The binder covers a short helix and its neighboring loops on the target, a Crinkler effector protein N-terminal domain-containing protein from Peronosporaceae. This surface mixes aromatic, aliphatic and polar side chains.

The target sequence, possibly one domain of the protein, is: MVVQAQLIMLRLECLLSTESENVRVVTVEISPNERISVLQDRLREELDAMEFQAKPDTTMILYHVQKQRLTYRQDPTTKLDVLFLDGVKASASDASSTAVLQNATQLVPWTIISWYLQDQQFTFPDAVDIVVVWKKSDEELV

The starting design, a 63-residue helical minibinder, is: SRKRKKAREAFEIIIELLSSMVEKGKLSGKAQKIILRLIAENDKYFTDEERDQINSLMHKASQ

Predicted complex (target, then binder):
Amino acid sequence: MVVQAQLIMLRLECLLSTESENVRVVTVEISPNERISVLQDRLREELDAMEFQAKPDTTMILYHVQKQRLTYRQDPTTKLDVLFLDGVKASASDASSTAVLQNATQLVPWTIISWYLQDQQFTFPDAVDIVVVWKKSDEELV
Amino acid sequence: SRKRKKAREAFEIIIELLSSMVEKGKLSGKAQKIILRLIAENDKYFTDEERDQINSLMHKASQ
Repeated sequence: MVVQAQLIMLRLECLLSTESENVRVVTVEISPNERISVLQDRLREELDAMEFQAKPDTTMILYHVQKQRLTYRQDPTTKLDVLFLDGVKASASDASSTAVLQNATQLVPWTIISWYLQDQQFTFPDAVDIVVVWKKSDEELV
Repeated sequence: SRKRKKAREAFEIIIELLSSMVEKGKLSGKAQKIILRLIAENDKYFTDEERDQINSLMHKASQ
């Protein structure tokens, strides 16, 4: 009798950034063996479900936020997420500010999710793992 | 171009680091962070062949 090992699935808490205080933290279950581009596709599906329209000429950039500086709680009445940065109530723009992202790791679409794991555990309740940022294409070359 | 030359130099550093780790049989966390940063900084100027080589060595280094 042989017990087969099950695939380990990650549960990633992803902050979907919109243009209003109506931000959403969604949980994505994904194999660590998938490429970042697959995570991006999953997040696009969530945004479609929210009827979010990305600005033309922008791209989805993913950042892994270490140390769990961002947390959230869902307001049970409105069903909107309320963000906290270092314990202080924060806006979506605060969550994607230089102060947060300068220590975050940018995730490159053709790389594998497991490349970014360093004994890190997703054991912190209500913490944000991934921040989604929309950036205008930087297509002008020198 | 200047950016393509920089990406090629970054690729050589990445390959050297990964090859050393394959020889030692372990991917160190500090070297991995450096590799990932170089990838993010130069990604759009790598060729597909360079990306494939990085992927191949990363898999070997992680075994």

All structures and binding effects here are computed by a model rather than measured. At the start, binder helices 2 and 3 meet target Val108, Trp110, Trp115, Tyr116 and Gln118. Every swap is in the binder, and each design is built from and compared with the reference, meaning the best design so far.

Does Lys44→Thr with Arg51→Asn strengthen predicted binding, given that Lys44 in helix 2 has no steady partner and Arg51 in helix 3 rests against target Trp110?

No, predicted binding weakens sharply, and the binder can no longer be placed with confidence. Asparagine may be too short to cover the tryptophan's indole ring as arginine does, but there is no reliable structure to check, and either swap could contribute.

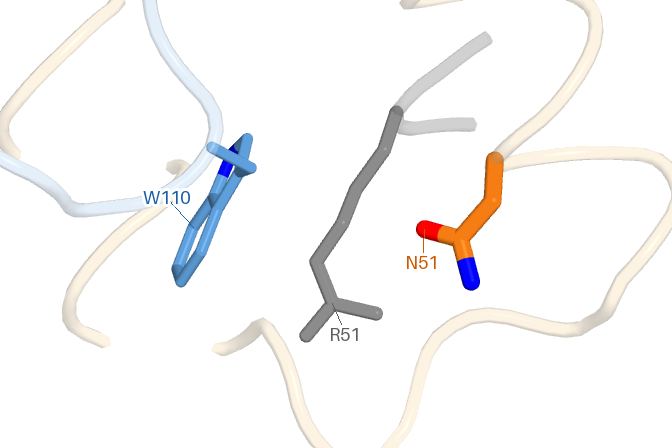
Arg51→Asn is shown with target Trp110, with the old side chain in gray, the new one in orange and the target in blue. Here and below, any dashes link polar atoms that lie close in one sampled model; a bond that most other predictions lack is treated as absent in the text.

Binder Ile39 in helix 2 lies against target Val108 and Trp110, while Phe46, in a binder loop, only grazes Trp110. What is the predicted binding outcome of Ile39→Ala with Phe46→Met?

A reduction. Both new residues keep the old partners, but binder Asp43 loses touch with Val108. Alanine probably fills this hydrophobic spot less fully, though its effect cannot be separated from methionine's.

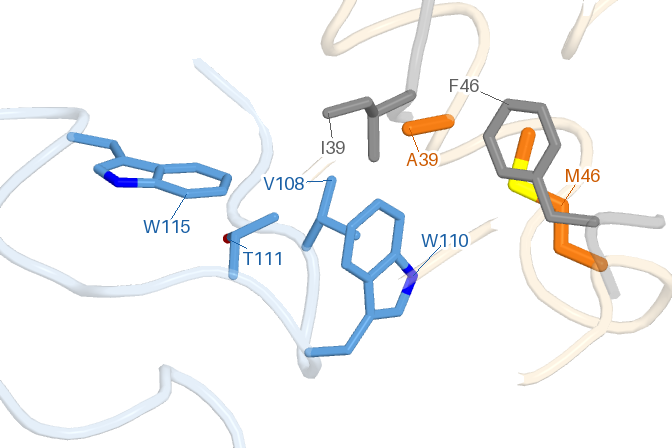
Ile39→Ala and Phe46→Met are shown with target Val108, Trp110, Thr111 and Trp115.

Binder loop residue Leu27 makes no lasting target contact, and Ala40 in helix 2 just brushes target Val108. Would a design with Leu27→Phe and Ala40→Val bind more weakly than the reference, or more strongly?

More strongly, the model predicts, and it becomes the reference. Phe27 reaches target Trp115 and Gln118, while Val40 lightly touches Gln106 and Val108. The binder shifts, so that its Leu18, Gln32 and Ile35 settle against Trp115, its Leu36 and Asn55 leave that residue, and its Asp43 leaves Val108. The gain plausibly comes from this rebuilt enclosure around Trp115.

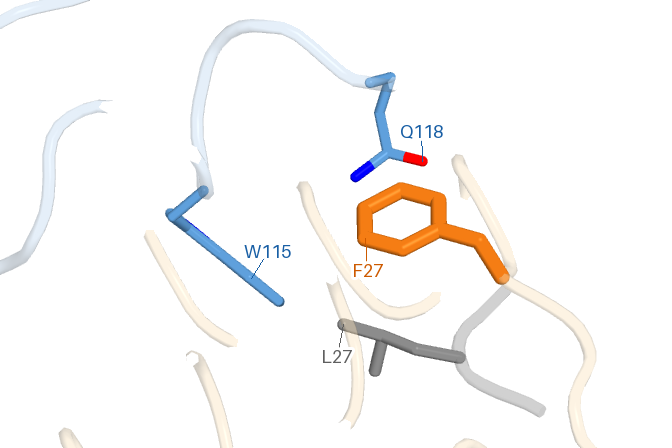
Leu27→Phe is shown with target Trp115 and Gln118.

Binder Leu18 in helix 1 now touches target Trp115, Phe27 touches Trp115 and Gln118, and Lys44 forms a salt bridge with target Glu139. Should a design with Leu18→Phe, Phe27→Leu and Lys44→Tyr be a priority to make?

No, predicted binding falls. Phe18 and Leu27 both meet Trp115, but Leu27 misses Gln118 and Tyr44 finds no regular partner. Losing that contact or the charge pair may explain the drop.

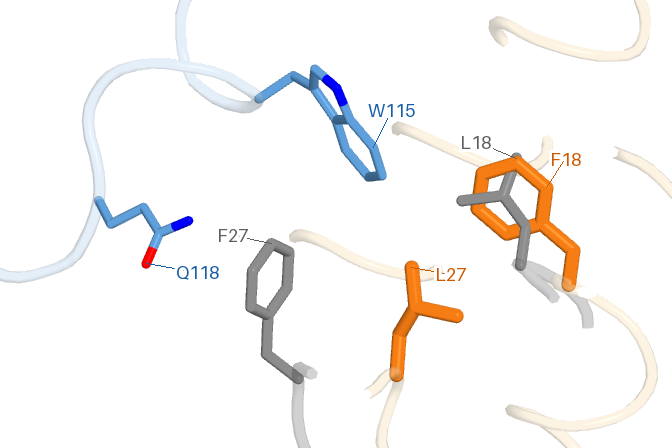
Phe27→Leu and Leu18→Phe are shown with target Trp115 and Gln118.

Binder Ile39 still sits against target Val108 and Trp110, and Ser62, late in helix 3, skims Ser114, Trp115 and Gln118. Does Ile39→Leu with Ser62→Leu bring stronger binding?

Yes, stronger binding is predicted, and both swaps carry forward. Leu39 keeps Trp110 and gives up Val108, while Leu62 lies firmly against the residues that serine only skimmed. The larger nonpolar side chain at 62 is a likely contributor, although neither swap is tested alone.

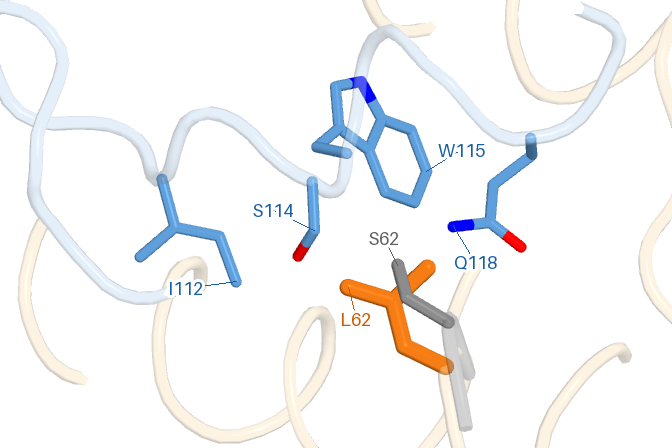
Ser62→Leu is shown with target Ile112, Ser114, Trp115 and Gln118.

Binder Gln32 in helix 2 touches target Trp115 and hydrogen-bonds to its backbone, while Met58 in helix 3 contacts Thr111 and Trp115. What do Gln32→Lys and Met58→Leu do to binding?

They reduce it, in the prediction. The new residues keep the same partners and the hydrogen bond, so the contacts do not explain the loss. Branched leucine might fit less closely than flexible methionine.

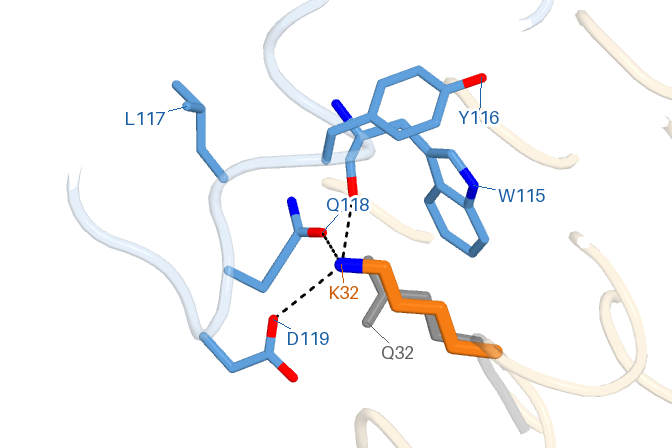
Gln32→Lys is shown with target Trp115, Tyr116, Leu117, Gln118 and Asp119.

With binder Gln32 bonded to the target Trp115 backbone and Arg51 against Trp110, would Gln32→Lys plus Arg51→Val make binding weaker or stronger?

Weaker binding is expected. Lys32 preserves glutamine's contacts and Val51 still touches Trp110, but binder Leu62 slips off target Gln118. Valine may cover the indole less well than arginine's long side chain, and it is also less suited to a helix.

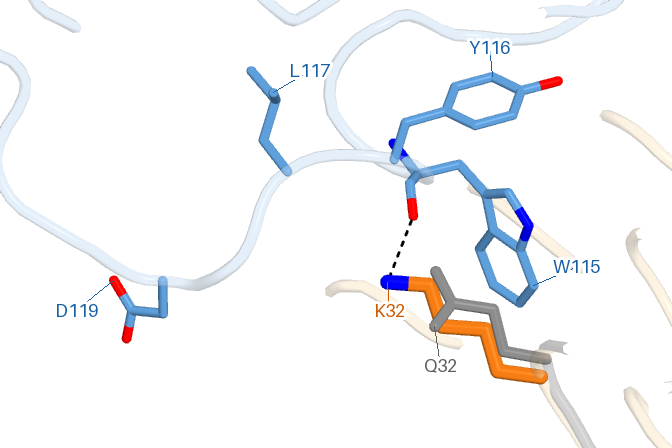
Gln32→Lys is shown with target Trp115, Tyr116, Leu117 and Asp119.

In the current reference, binder Lys44 pairs with the negative charge of target Asp138, and Leu62 covers Ser114, Trp115 and Gln118. Does Lys44→Ser with Leu62→His deserve priority?

No, computed binding drops. His62 retains Ser114 and Trp115 and adds a hydrogen bond to the Ser114 backbone, but it loses Gln118, and Ser44 makes no steady contact. The new bond apparently cannot repay the lost salt bridge and packing.

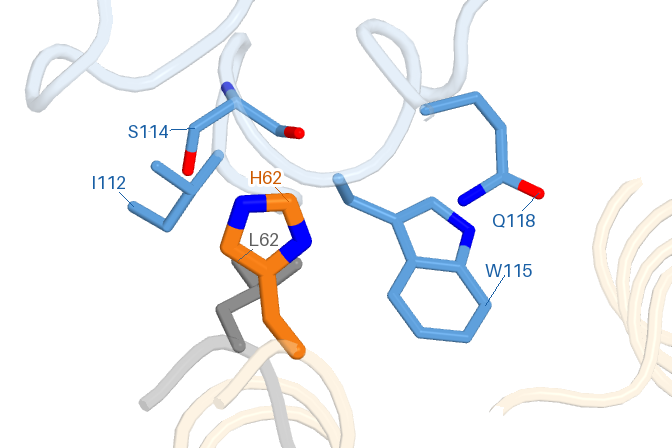
Leu62→His is shown with target Ile112, Ser114, Trp115 and Gln118.

Binder Asp43 in helix 2 hydrogen-bonds to target Trp110, Arg51 leans on that same residue, and Met58 meets Thr111 and Trp115. Do Asp43→Gln, Arg51→Val and Met58→Leu together strengthen binding?

No, modelled binding weakens. Val51 and Leu58 keep the old partners, but Gln43 rests on Val108 instead of bonding to Trp110. A carboxylate is a good acceptor for the indole NH, so that loss may matter, though both accompanying swaps also appear in earlier designs that fall short.

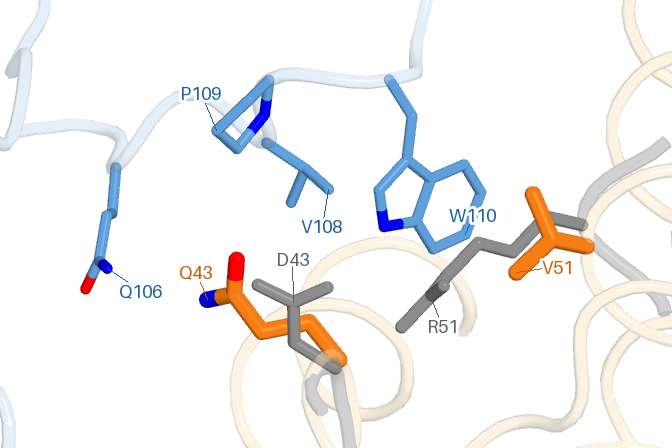
Asp43→Gln and Arg51→Val are shown with target Gln106, Val108, Pro109 and Trp110.

On binder helix 3, Ile54 contacts target Trp110, and Leu62 contacts Ser114, Trp115 and Gln118. What is the binding outcome of Ile54→Val with Leu62→Phe?

A predicted reduction. Val54 stays on Trp110 and Phe62 on Trp115 and Gln118, but the Ser114 contact disappears, as does that between binder His59 and target Ile112. A rigid ring may fit this edge poorly, or the smaller valine may loosen the packing.

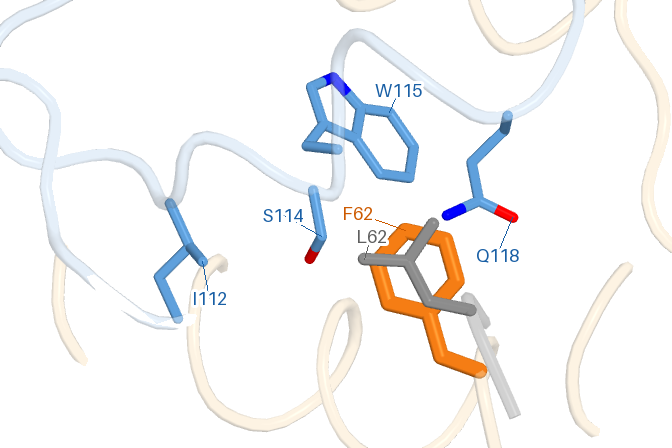
Leu62→Phe is shown with target Ile112, Ser114, Trp115 and Gln118.

Binder Leu36 in helix 2 lies against target Thr105 and Tyr116, while Arg51 and Ile54 both meet Trp110. Would a design with Leu36→Tyr, Arg51→Val and Ile54→Trp bind more weakly or more strongly?

Far more weakly, by prediction, and no dependable arrangement of the complex emerges. Two bulky aromatics could overcrowd the interface, but there are no contacts to confirm this.

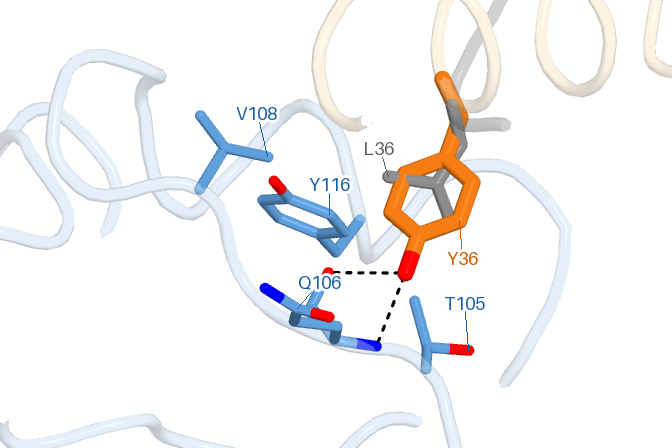
Leu36→Tyr is shown with target Thr105, Gln106, Val108 and Tyr116.

Binder Met58 spans target Thr111 and Trp115, and its neighbor His59 touches Ile112. Should Met58→Lys with His59→Asn move up the list of binders to make?

No, it moves down, because expected binding falls. Lys58 keeps only Trp115, and Asn59 hardly reaches Ile112. Binder Leu39 gains contact with Trp115, but Leu18, Met21 and Phe27 lose it, suggesting that a charge at 58 may unsettle the nonpolar cluster around that ring.

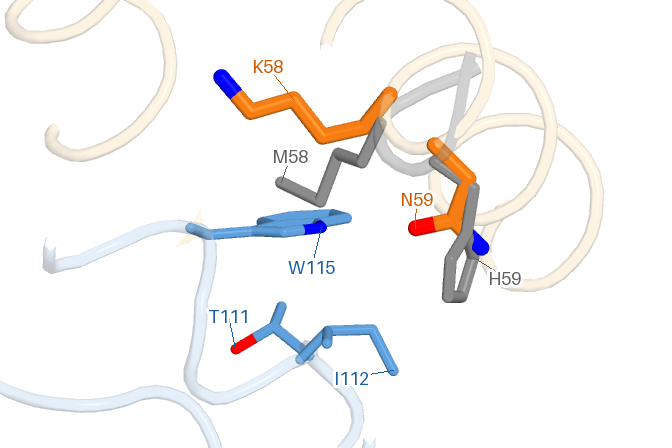
Met58→Lys and His59→Asn are shown with target Thr111, Ile112 and Trp115.

Binder Met21 in helix 1 touches target Trp115, and Lys44 forms its salt bridge with Asp138. Does Met21→Phe with Lys44→Pro give stronger binding than the reference?

No, the prediction is weaker binding. Neither new residue holds a steady target contact. Those losses could suffice, and proline, which lacks a backbone NH, may also disturb helix 2.

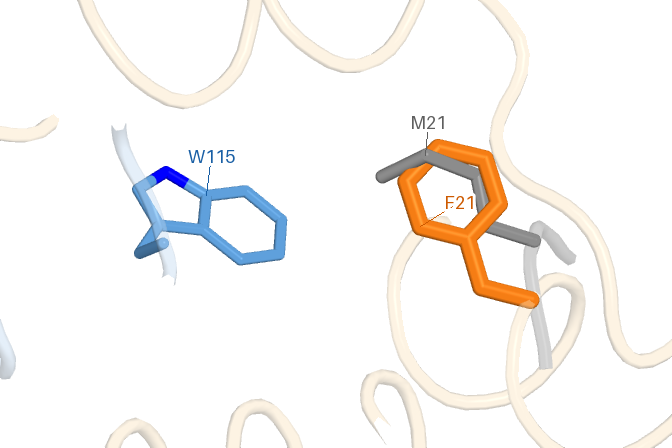
Met21→Phe is shown with target Trp115.

Binder Phe27 rests on target Trp115 and Gln118, Gln32 bonds to the Trp115 backbone, and Leu36 meets Thr105 and Tyr116. What follows for binding from Phe27→Ile, Gln32→Lys and Leu36→Asn?

A predicted improvement, which makes this design the reference. Asn36 keeps Thr105 and adds a hydrogen bond to Trp115, while Lys32 maintains the backbone bond and packing. Ile27 only grazes Gln118, and binder His59 leaves target Ile112. The new hydrogen bond may outweigh the lost packing, but no swap is isolated, and Lys32 also occurs in two designs that fare worse.

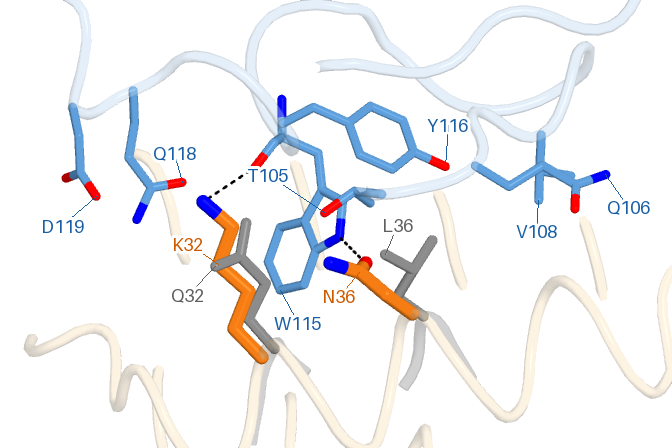
Gln32→Lys and Leu36→Asn are shown with target Thr105, Gln106, Val108, Trp115, Tyr116, Gln118 and Asp119.

Binder Lys32 and Ile35, both in helix 2, lie against target Trp115, with Lys32 also bonded to its backbone. Would Lys32→Gln with Ile35→Val leave binding weaker or stronger?

Much weaker, according to the model. The binder docks differently, with both new residues on Trp110 and Gln32 hydrogen-bonded to the target's Arg35. Since glutamine serves at 32 in earlier references, the cause may be the shorter side chain at 35, or glutamine's fit among changed neighbors.

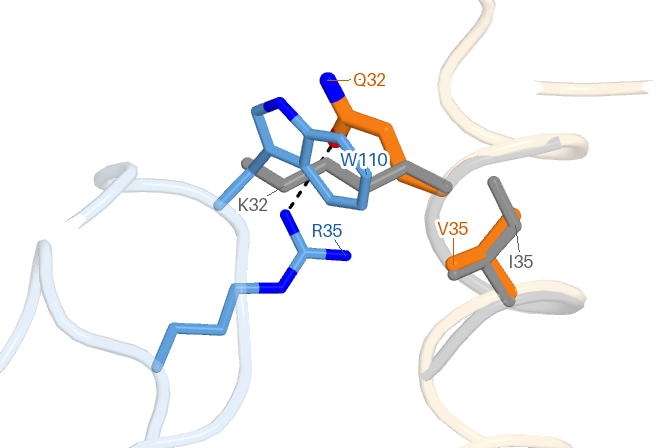
Lys32→Gln and Ile35→Val are shown with target Arg35 and Trp110, with the old binder laid onto the new pose.

Binder Lys32 and Asn36 each hydrogen-bond to target Trp115, and Asn36 also touches Thr105. Is Lys32→Gly with Asn36→Arg worth prioritizing?

No, predicted binding declines. Gly32 scarcely meets Trp115, Arg36 rests on Tyr116, and the hydrogen bonds vanish. Binder His59 regains Ile112, but Met21 loses Trp115. A looser hold on that tryptophan is the likely cause, perhaps compounded by glycine's tendency to destabilize helices.

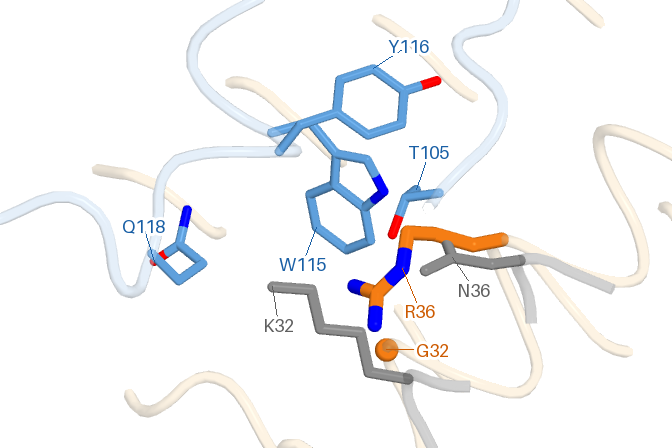
Asn36→Arg and Lys32→Gly are shown with target Thr105, Trp115, Tyr116 and Gln118.

Binder Leu18 and Lys32 both contact target Trp115, the lysine also through its backbone hydrogen bond. Does Leu18→Met with Lys32→Arg bring stronger binding?

No, predicted binding roughly matches the reference, which stays in place. Met18 and Arg32 preserve the old contacts, and Arg32 adds a bond to the Tyr116 backbone, packing against Gln118 and a salt bridge with target Asp119. Binder Met58 and His59 also reach Ile112. The contacts do not explain the tie, though the cost of stripping water from polar groups may offset their benefit.

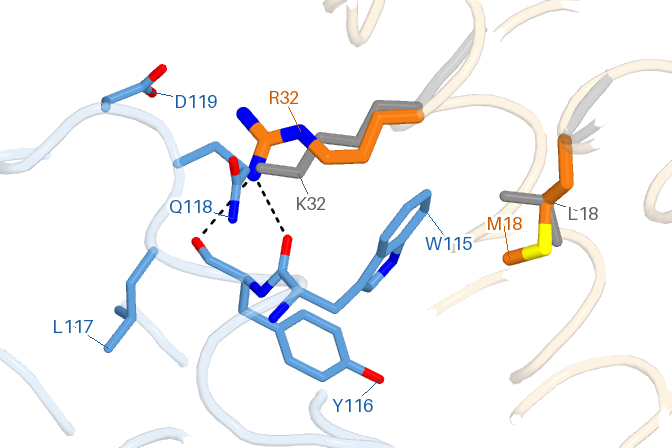
Lys32→Arg and Leu18→Met are shown with target Trp115, Tyr116, Leu117, Gln118 and Asp119.

The best design overall carries Leu27→Ile, Gln32→Lys, Leu36→Asn, Ile39→Leu, Ala40→Val and Ser62→Leu. It is predicted to bind far better than the start, with a confidently modelled interface.

Its sequence is: SRKRKKAREAFEIIIELLSSMVEKGKISGKAKKIINRLLVENDKYFTDEERDQINSLMHKALQ

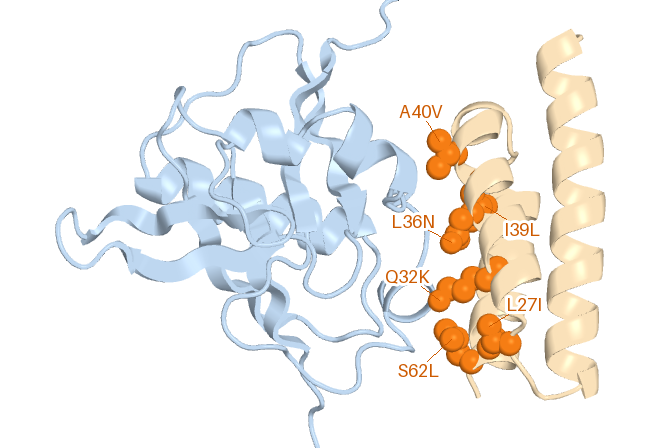
The whole final complex shows the target in pale blue and the binder in pale orange, with side chains that differ from the start as orange spheres.

The predictions favor a binder that encloses target Trp110 and Trp115, although the preference at each position is an inference from grouped swaps. Around Trp115, they favor nonpolar side chains at binder Leu18, Met21, Ile35, Met58 and Leu62, the last also reaching target Ser114 and Gln118. Hydrogen bonds complete that site, from Asn36 and from a long donor such as lysine or arginine at 32.

Around Trp110, they favor hydrophobic packing from binder Leu39, Phe46 and Ile54, the long side chain of Arg51, an acceptor at Asp43, and Asn55 bonded to the target backbone. At the rim, binder Val40 meets target Gln106, and a positive charge at 44 pairs with target Asp138.

The predictions disfavor designs that shrink binder positions 35, 39, 51 or 54, replace Met58 or Lys44, or give up the hydrogen bonds to the tryptophans. They also argue against combinations that put aromatic rings at 18, 21, 36, 54 or 62, where a close fit appears to matter more than added bulk.